# Fitting a minibinder to a DUF7683 domain

The surface to be covered is a set of β-strands and the loops around them, where aromatic side chains lie among acidic ones. It belongs to a DUF7683 domain-containing protein from Streptomycetaceae.

Target sequence: MPPDDLNMVWRISAFRGDHSLHSELPIGKDQLAKLREVVAPDPDDPWYMFSYPVPLDVWSKVNEILHCGPPDPDLEYFISGYAADR

Starting minibinder, 70 residues: PPRLRRRRYVLGGYRFQALVDAADPNRVPKITVRDDRDGRPLLPLYLDAPLDEAMAQARAAADEVVARLQ

Modelled complex:
Amino acid sequence: MPPDDLNMVWRISAFRGDHSLHSELPIGKDQLAKLREVVAPDPDDPWYMFSYPVPLDVWSKVNEILHCGPPDPDLEYFISGYAADR
Amino acid sequence: PPRLRRRRYVLGGYRFQALVDAADPNRVPKITVRDDRDGRPLLPLYLDAPLDEAMAQARAAADEVVARLQ
Repeated sequence: MPPDDLNMVWRISAFRGDHSLHSELPIGKDQLAKLREVVAPDPDDPWYMFSYPVPLDVWSKVNEILHCGPPDPDLEYFISGYAADR
Repeated sequence: PPRLRRRRYVLGGYRFQALVDAADPNRVPKITVRDDRDGRPLLPLYLDAPLDEAMAQARAAADEVVARLQ
């Protein structure tokens, strides 16, 4: 199980059509818990360590949790996490 | 609908997930790596490469991370 107090960083990332990274916004632990009902992780990856697409049709719920504003329809959004090294 | 799709692989003691463009499978923008034994997250890697090159780079980077932990 990944460490939960120092090493996990979660973000919502936006990719352009040319696959470059447009932006990232951090996701807090409490926000991530709420997002599980909107963008569920795979059963073998409850920590979102793989990348999970965020469809635009659920964006109103995503915005209620993240306060991130309207989506850009030209971007593709993913939730992911990793254990940050020092 | 998203153009990037997830592809999963298990190789050399690692679990990988690559994001692959359905319209251009030779351009992988991101691959993540976990230790297959305990699920320990090792790294994400952002790149723009064919899948076989992305896998090779990700494996090499994962080997470096594991070496530093020892």

Every structure and binding outcome here is computed, and none is measured. Each design is made from, and compared with, the template, meaning the best design so far. Substitutions are always in the binder, and target residues are labelled as such.

## The binder's strands

Design 1 makes P1S at the N-terminus and L19F in strand 2. The starting template has no reliable placement on the target, so its contacts are unknown. What does this pair do to predicted binding?

Prediction: It weakens binding. The variant cannot be placed reliably either, so contacts offer no explanation.

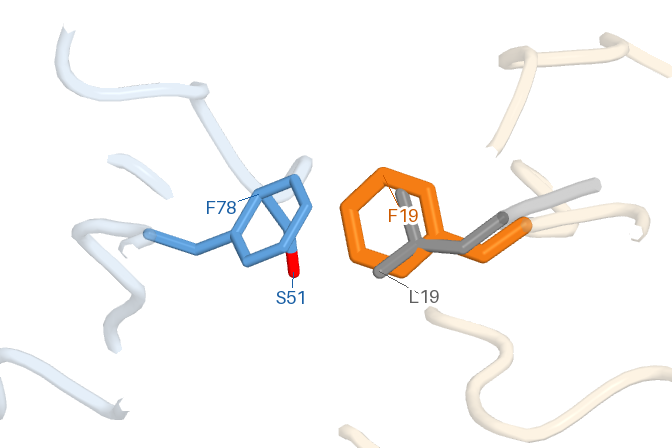
L19F beside target S51 and F78, with the old side chain gray, the new one orange and target residues blue. Here and below, any dashes link polar atoms that lie close in one sampled model; the text counts only contacts that most of the models share.

Design 2 combines F16D in strand 2, T32V in strand 3 and R68A in the helix, all without known partners. Would it be expected to bind better or worse than the template?

Prediction: Worse, and its placement stays uncertain. Aspartate generally suits strands poorly, but no one substitution can be blamed.

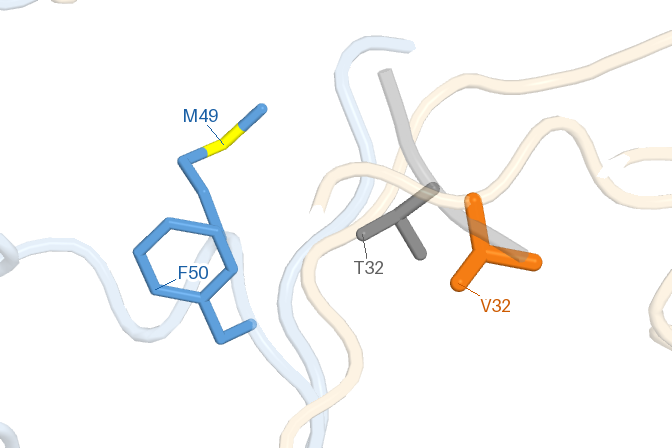
T32V with target M49 and F50.

Design 3 carries L4H and R6I in strand 1 and T32L in strand 3, again with the original contacts unknown. Is it modelled as a tighter or a looser binder?

Prediction: Looser. No dependable complex emerges to show why.

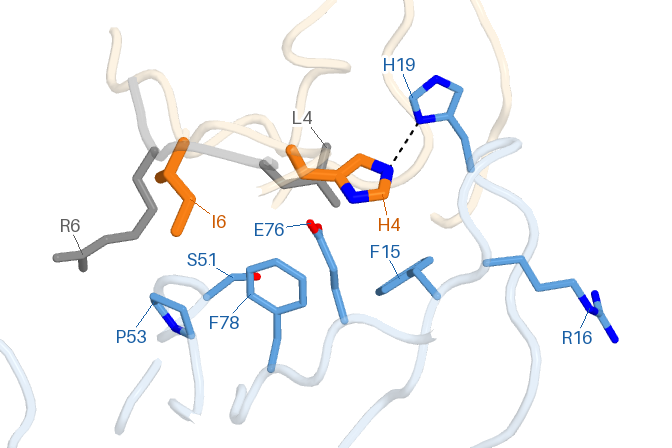
L4H and R6I among target F15, H19, S51, E76 and F78.

Design 4 changes the same strand 1 positions with L4V and R6Y. What is the net effect on computed binding?

Prediction: A net loss. Both new residues generally suit strands, but the docking remains doubtful and the cause unclear.

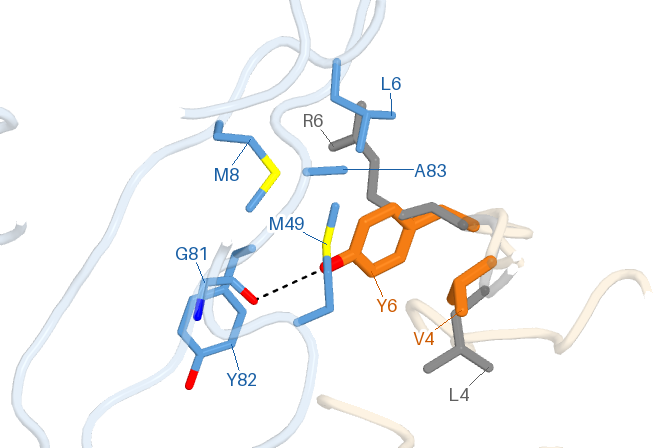
R6Y and L4V with target L6, M49 and Y82, the old binder overlaid on the new pose.

## The loops and neighboring strands

Design 5 makes only P41G, in the loop between strands 3 and 4, where the proline has no established partner. What does this do to predicted binding?

Prediction: It strengthens binding greatly. The binder now has a credible placement, with a hydrogen bond joining the backbones of G41 and target A83. Proline restricts the backbone and lacks an amide hydrogen, so glycine plausibly frees the loop to pair with the target's strand. P41G enters the template.

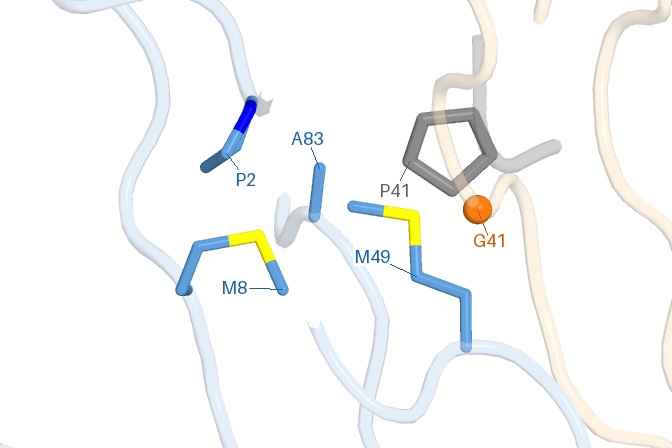
P41G with target P2, M8, M49 and A83.

Design 6 makes R27S in strand 3, where the arginine rests against target H19. Should we expect better or worse binding?

Prediction: Far worse, and the binder's position becomes uncertain. Serine is probably too short to cover target H19, and it gives up a positive charge near an acidic surface.

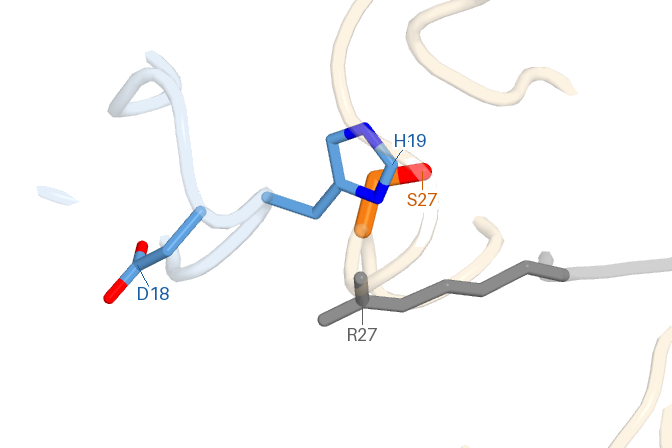
R27S with target D18 and H19, the variant overlaid on the template's pose.

Design 7 makes the loop substitutions R3A, G41V and P44R. R3 touches target G17 and hydrogen-bonds with target D74 and E76, G41 pairs with target A83, and P44 lies against target Y82. Is the modelled binding tighter or looser?

Prediction: Much looser, with no trustworthy complex. Shortening R3 or reshaping the loop beside target Y82 and A83 could each be responsible.

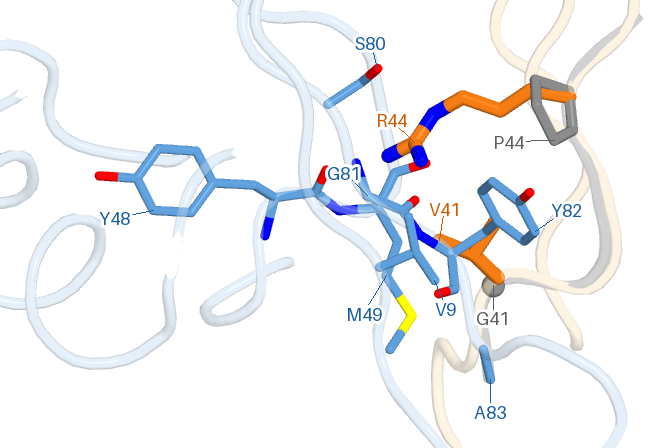
P44R and G41V with target M49, Y82 and A83, the variant overlaid on the template's pose.

Design 8 pairs L19R with G41A. L19 nestles against target F15, S51 and F78, while G41 holds its backbone bond to target A83. What is the predicted net effect?

Prediction: A large loss of binding, and the placement is no longer reliable. Burying a charge against aromatic rings may be costly, though alanine could also disturb the loop.

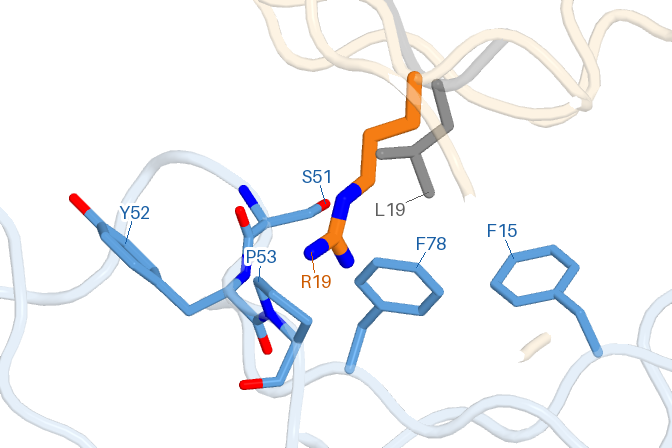
L19R with target F15, S51 and F78, the variant overlaid on the template's pose.

Design 9 makes L4H and, in strand 4, Y46F. L4 contacts target F15, H19, E76 and F78, and its backbone bonds to that glutamate. Y46 meets target F15 and L21 and hydrogen-bonds to target E24. What happens to computed binding?

Prediction: It weakens sharply, and new contacts cannot be assigned. Histidine brings polarity to a greasy patch and phenylalanine lacks the hydroxyl for target E24, so either might explain the loss.

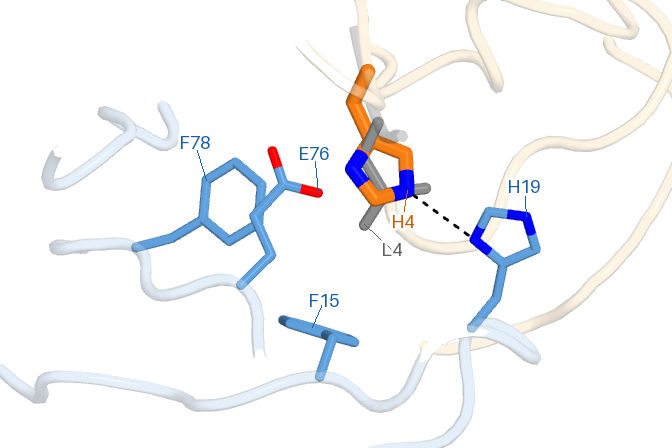
L4H with target F15, H19, E76 and F78.

Design 10 combines Q17E in strand 2 with G41E, at the link to target A83. Q17 touches target F50 and S51 and bonds to the serine's backbone. Would predicted binding be better or worse?

Prediction: Worse. E17 keeps that bond and the contact with target F50, but E41 has no stable partner, and binder R8 loses a salt bridge to target D44. The broken backbone pairing may matter, as may added negative charge facing an acidic target.

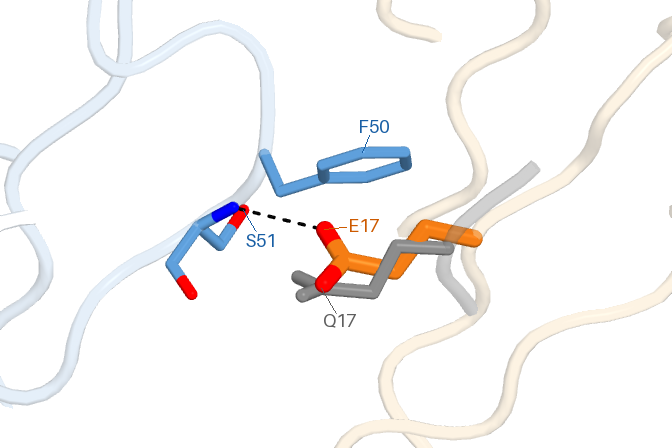
Q17E with target F50 and S51.

Design 11 carries L4F, R15L and K30G. L4 occupies the patch around target F15 and F78, and R15 in strand 2 forms a salt bridge with target D44. K30 in strand 3 touches target F15 and hydrogen-bonds to target S51 and S80. Is a tighter or a looser binder expected?

Prediction: Far looser, without a dependable placement. Crowding at position 4, lost polar contacts and a glycine within a strand are all possible causes.

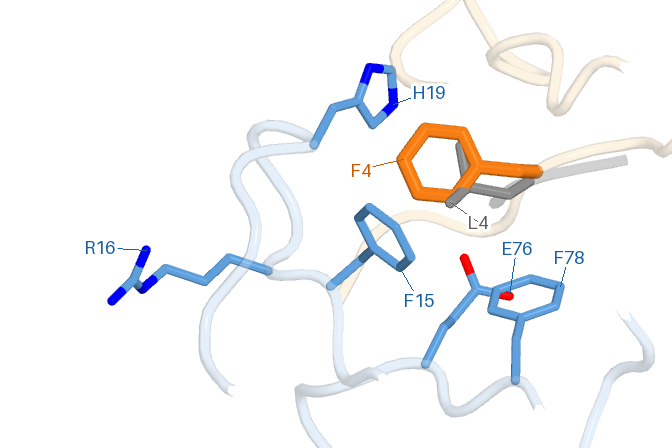
L4F with target F15, H19, E76 and F78, the variant overlaid on the template's pose.

Design 12 makes D21N in strand 2, where the aspartate touches and hydrogen-bonds to target H19. What is the net effect on modelled binding?

Prediction: A net loss. N21 still touches target H19 but loses the bond, while binder R15 and P29 gain contacts with target F50 and F15, respectively. Since the size hardly changes, the carboxylate is probably the better partner for this histidine.

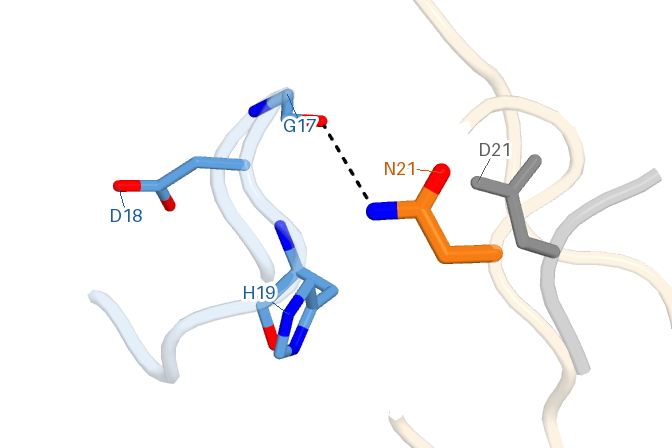
D21N with target G17, D18 and H19.

## The target's termini and acidic loops

Design 13 makes P29A in strand 3, with R40Y and L43M flanking G41. P29 touches target H19, R40 lies against target L6 and A83, and L43 only grazes target Y82. What do these substitutions do to predicted binding?

Prediction: They strengthen it greatly. A29 stays on target H19, M43 settles against target Y82, and Y40 contacts target P2, P3 and L6 while bonding to the backbone of target M1. Binder L42, V65 and R68 now engage target R86, although L4 loses its packing against target E76 and R34 its bond to target D44. Fuller packing around the loop may explain the gain, but no substitution is isolated. All three join the template.

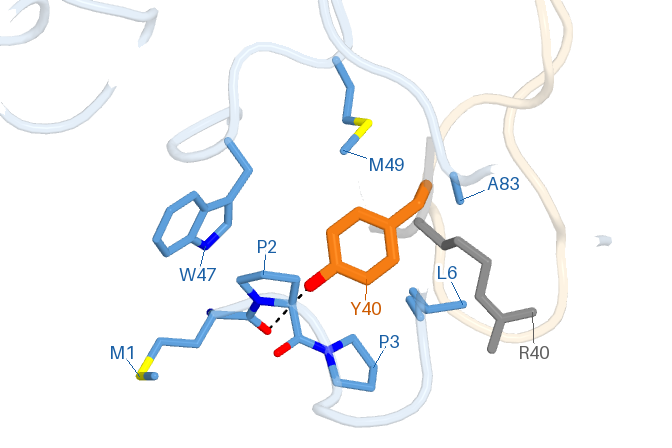
R40Y with target M1, P2, P3, L6 and A83.

Design 14 pairs R37D in the loop with L69Y in the helix. R37 has no persistent target contact, and L69 just brushes target R86. Would the computed binding be better or worse?

Prediction: Worse. Y69 hydrogen-bonds to target D85 and binder T32 reaches target F50, but R68 loses its bond to the backbone of target R86. That exchange may be unfavorable, and the part played by D37 is unclear.

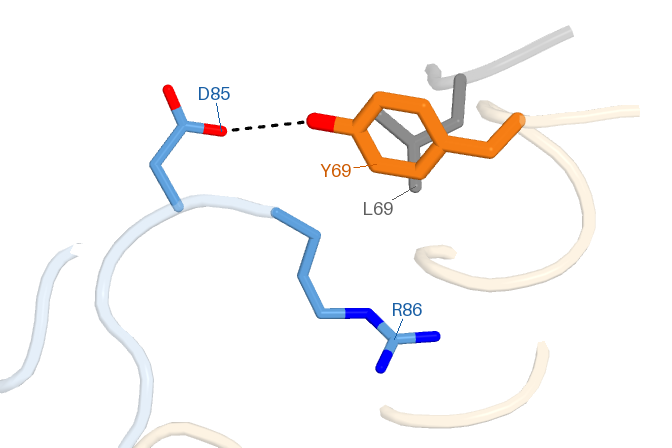
L69Y with target D85 and R86.

Design 15 makes R6L in strand 1. R6 forms a salt bridge with target D42, lies along target F50 and S51, and bonds to the serine's backbone. Is the variant predicted to be tighter or looser?

Prediction: Looser. The leucine touches target S51 and F78, and binder L4 regains packing against target E76, but L19 leaves target S51 and L42 leaves target R86. Nonpolar contact apparently cannot replace arginine's charge pairing and hydrogen bond.

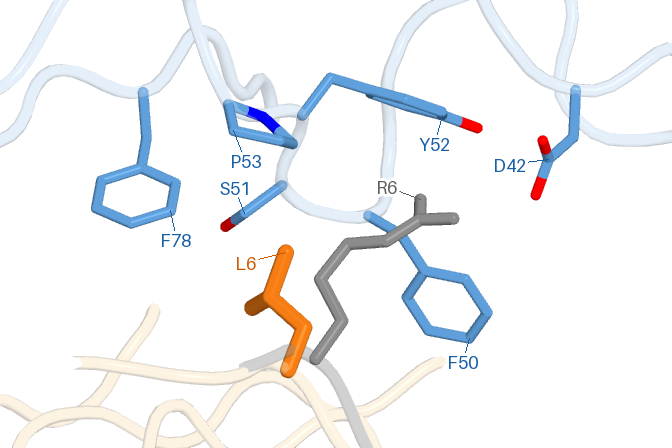
R6L with target D42, F50, S51 and F78.

Design 16 makes D35W and M43I in the loop. D35 has no steady partner in this template, while M43 leans on target Y82. What net effect is expected?

Prediction: A large loss of binding. Neither new residue holds a target contact, and binder L42 and R68 let go of target R86, though T32 gains target F50. Branched isoleucine may not reach where flexible methionine does, but the tryptophan could also contribute.

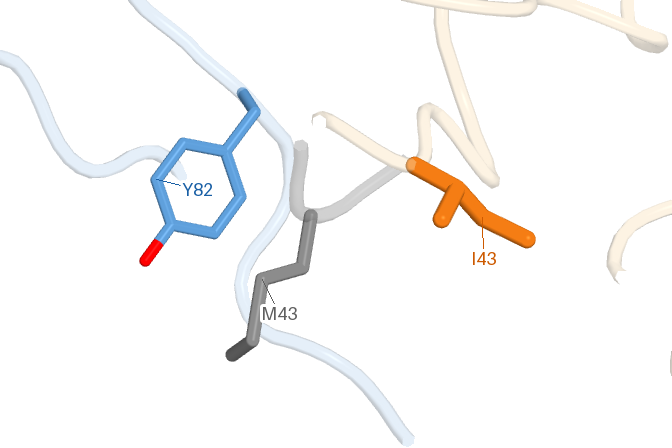
M43I with target Y82.

Design 17 combines Y40V with D48K in strand 4. Y40 lies against the target's N-terminal segment, and D48 makes only glancing contact with target D18. What does the pair do to modelled binding?

Prediction: It strengthens binding. V40 tucks against target L6, M49 and A83, while K48 forms a salt bridge with target D18 and touches target H19 and S20. Replacing repulsion with attraction probably helps, and valine's fit may too. Both are carried into the template.

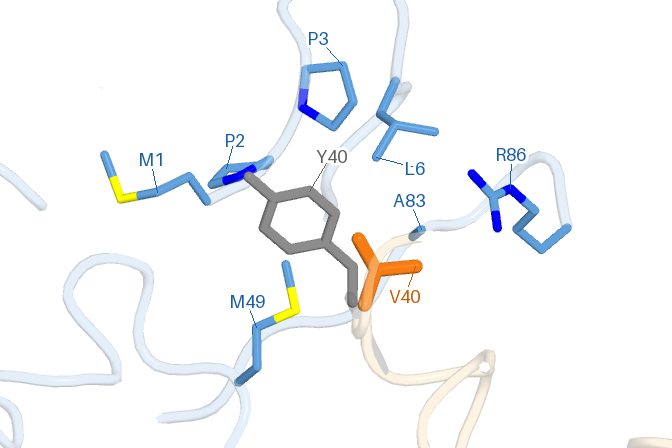
Y40V with target M1, P2, P3, L6, M49 and A83.

Design 18 makes V40I, enlarging the side chain held among target L6, M49 and A83. Would it be expected to bind better or worse?

Prediction: Worse. I40 touches target P3 and L6 but leaves M49 and A83. Binder R6 shifts from target F50 and S51 to P53, Q17 moves its hydrogen bond from target M49 to S51, and R15 gains a salt bridge with target D44. The extra carbon seems to fit valine's niche poorly.

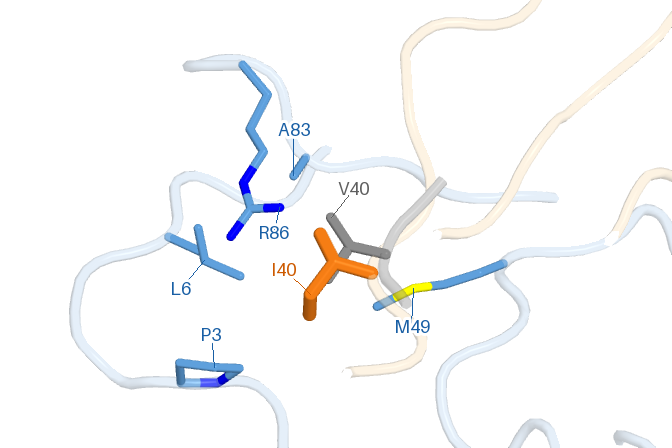
V40I with target P3, L6, M49 and A83.

Design 19 makes Y46I and K48W. Y46 contacts target F15 and L21 and bonds to target E24, while K48 pairs with target D18 and touches target H19 and S20. Is predicted binding tighter or looser?

Prediction: Much looser. I46 only skims target L21 and E24, W48 touches only target H19, and binder R6 and Q17 shift much as in design 18. Losing the tyrosine's contacts together with the salt bridge is the likely cause.

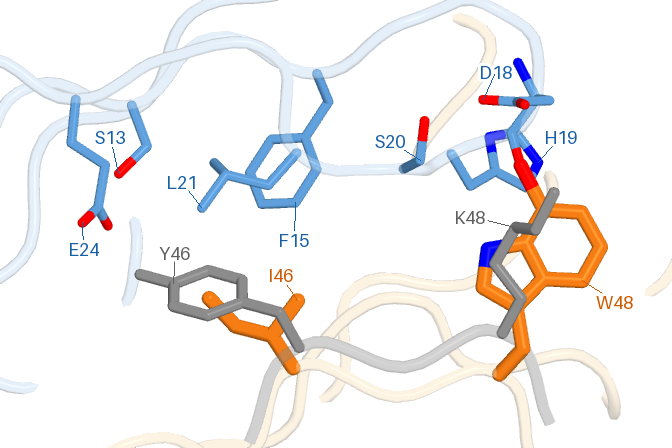
Y46I and K48W with target F15, D18, H19, L21 and E24.

## The whole interface

The overall best is design 17, which differs from the start by P29A, R40V, P41G, L43M and D48K. It is predicted to bind far better than the start, with a confidently modelled interface.

Final sequence: PPRLRRRRYVLGGYRFQALVDAADPNRVAKITVRDDRDGVGLMPLYLKAPLDEAMAQARAAADEVVARLQ

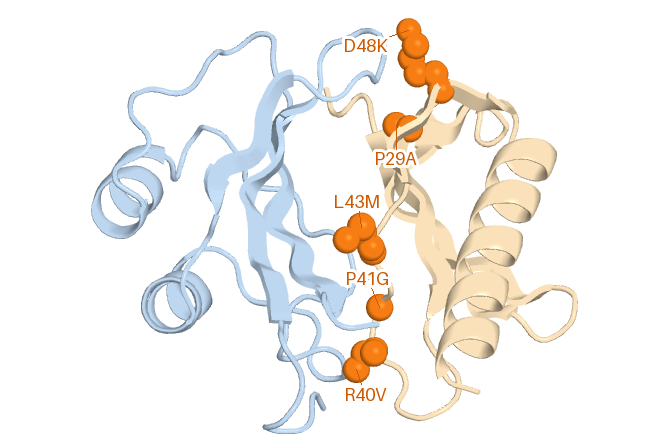
The final complex, with the target pale blue, the binder pale orange and side chains that differ from the start as orange spheres.

The predictions favor a loop that can pair with the backbone of target A83, with glycine at binder position 41 and valine rather than isoleucine at 40. Single substitutions also support arginine at 6 for target D42, and aspartate at 21 and arginine at 27, both tested beside target H19.

Less directly, the combined substitutions point to leucines at 4 and 19 against target F15 and F78, methionine at 43 against target Y82, and tyrosine at 46 for target E24. They also suggest lysine at 30 for target S51 and S80, and at 48 for target D18.

The predictions discourage proline at 41, polar or charged replacements for the leucines on the aromatic patch, and hydrophobic replacements for the basic residues facing the target's acidic loops.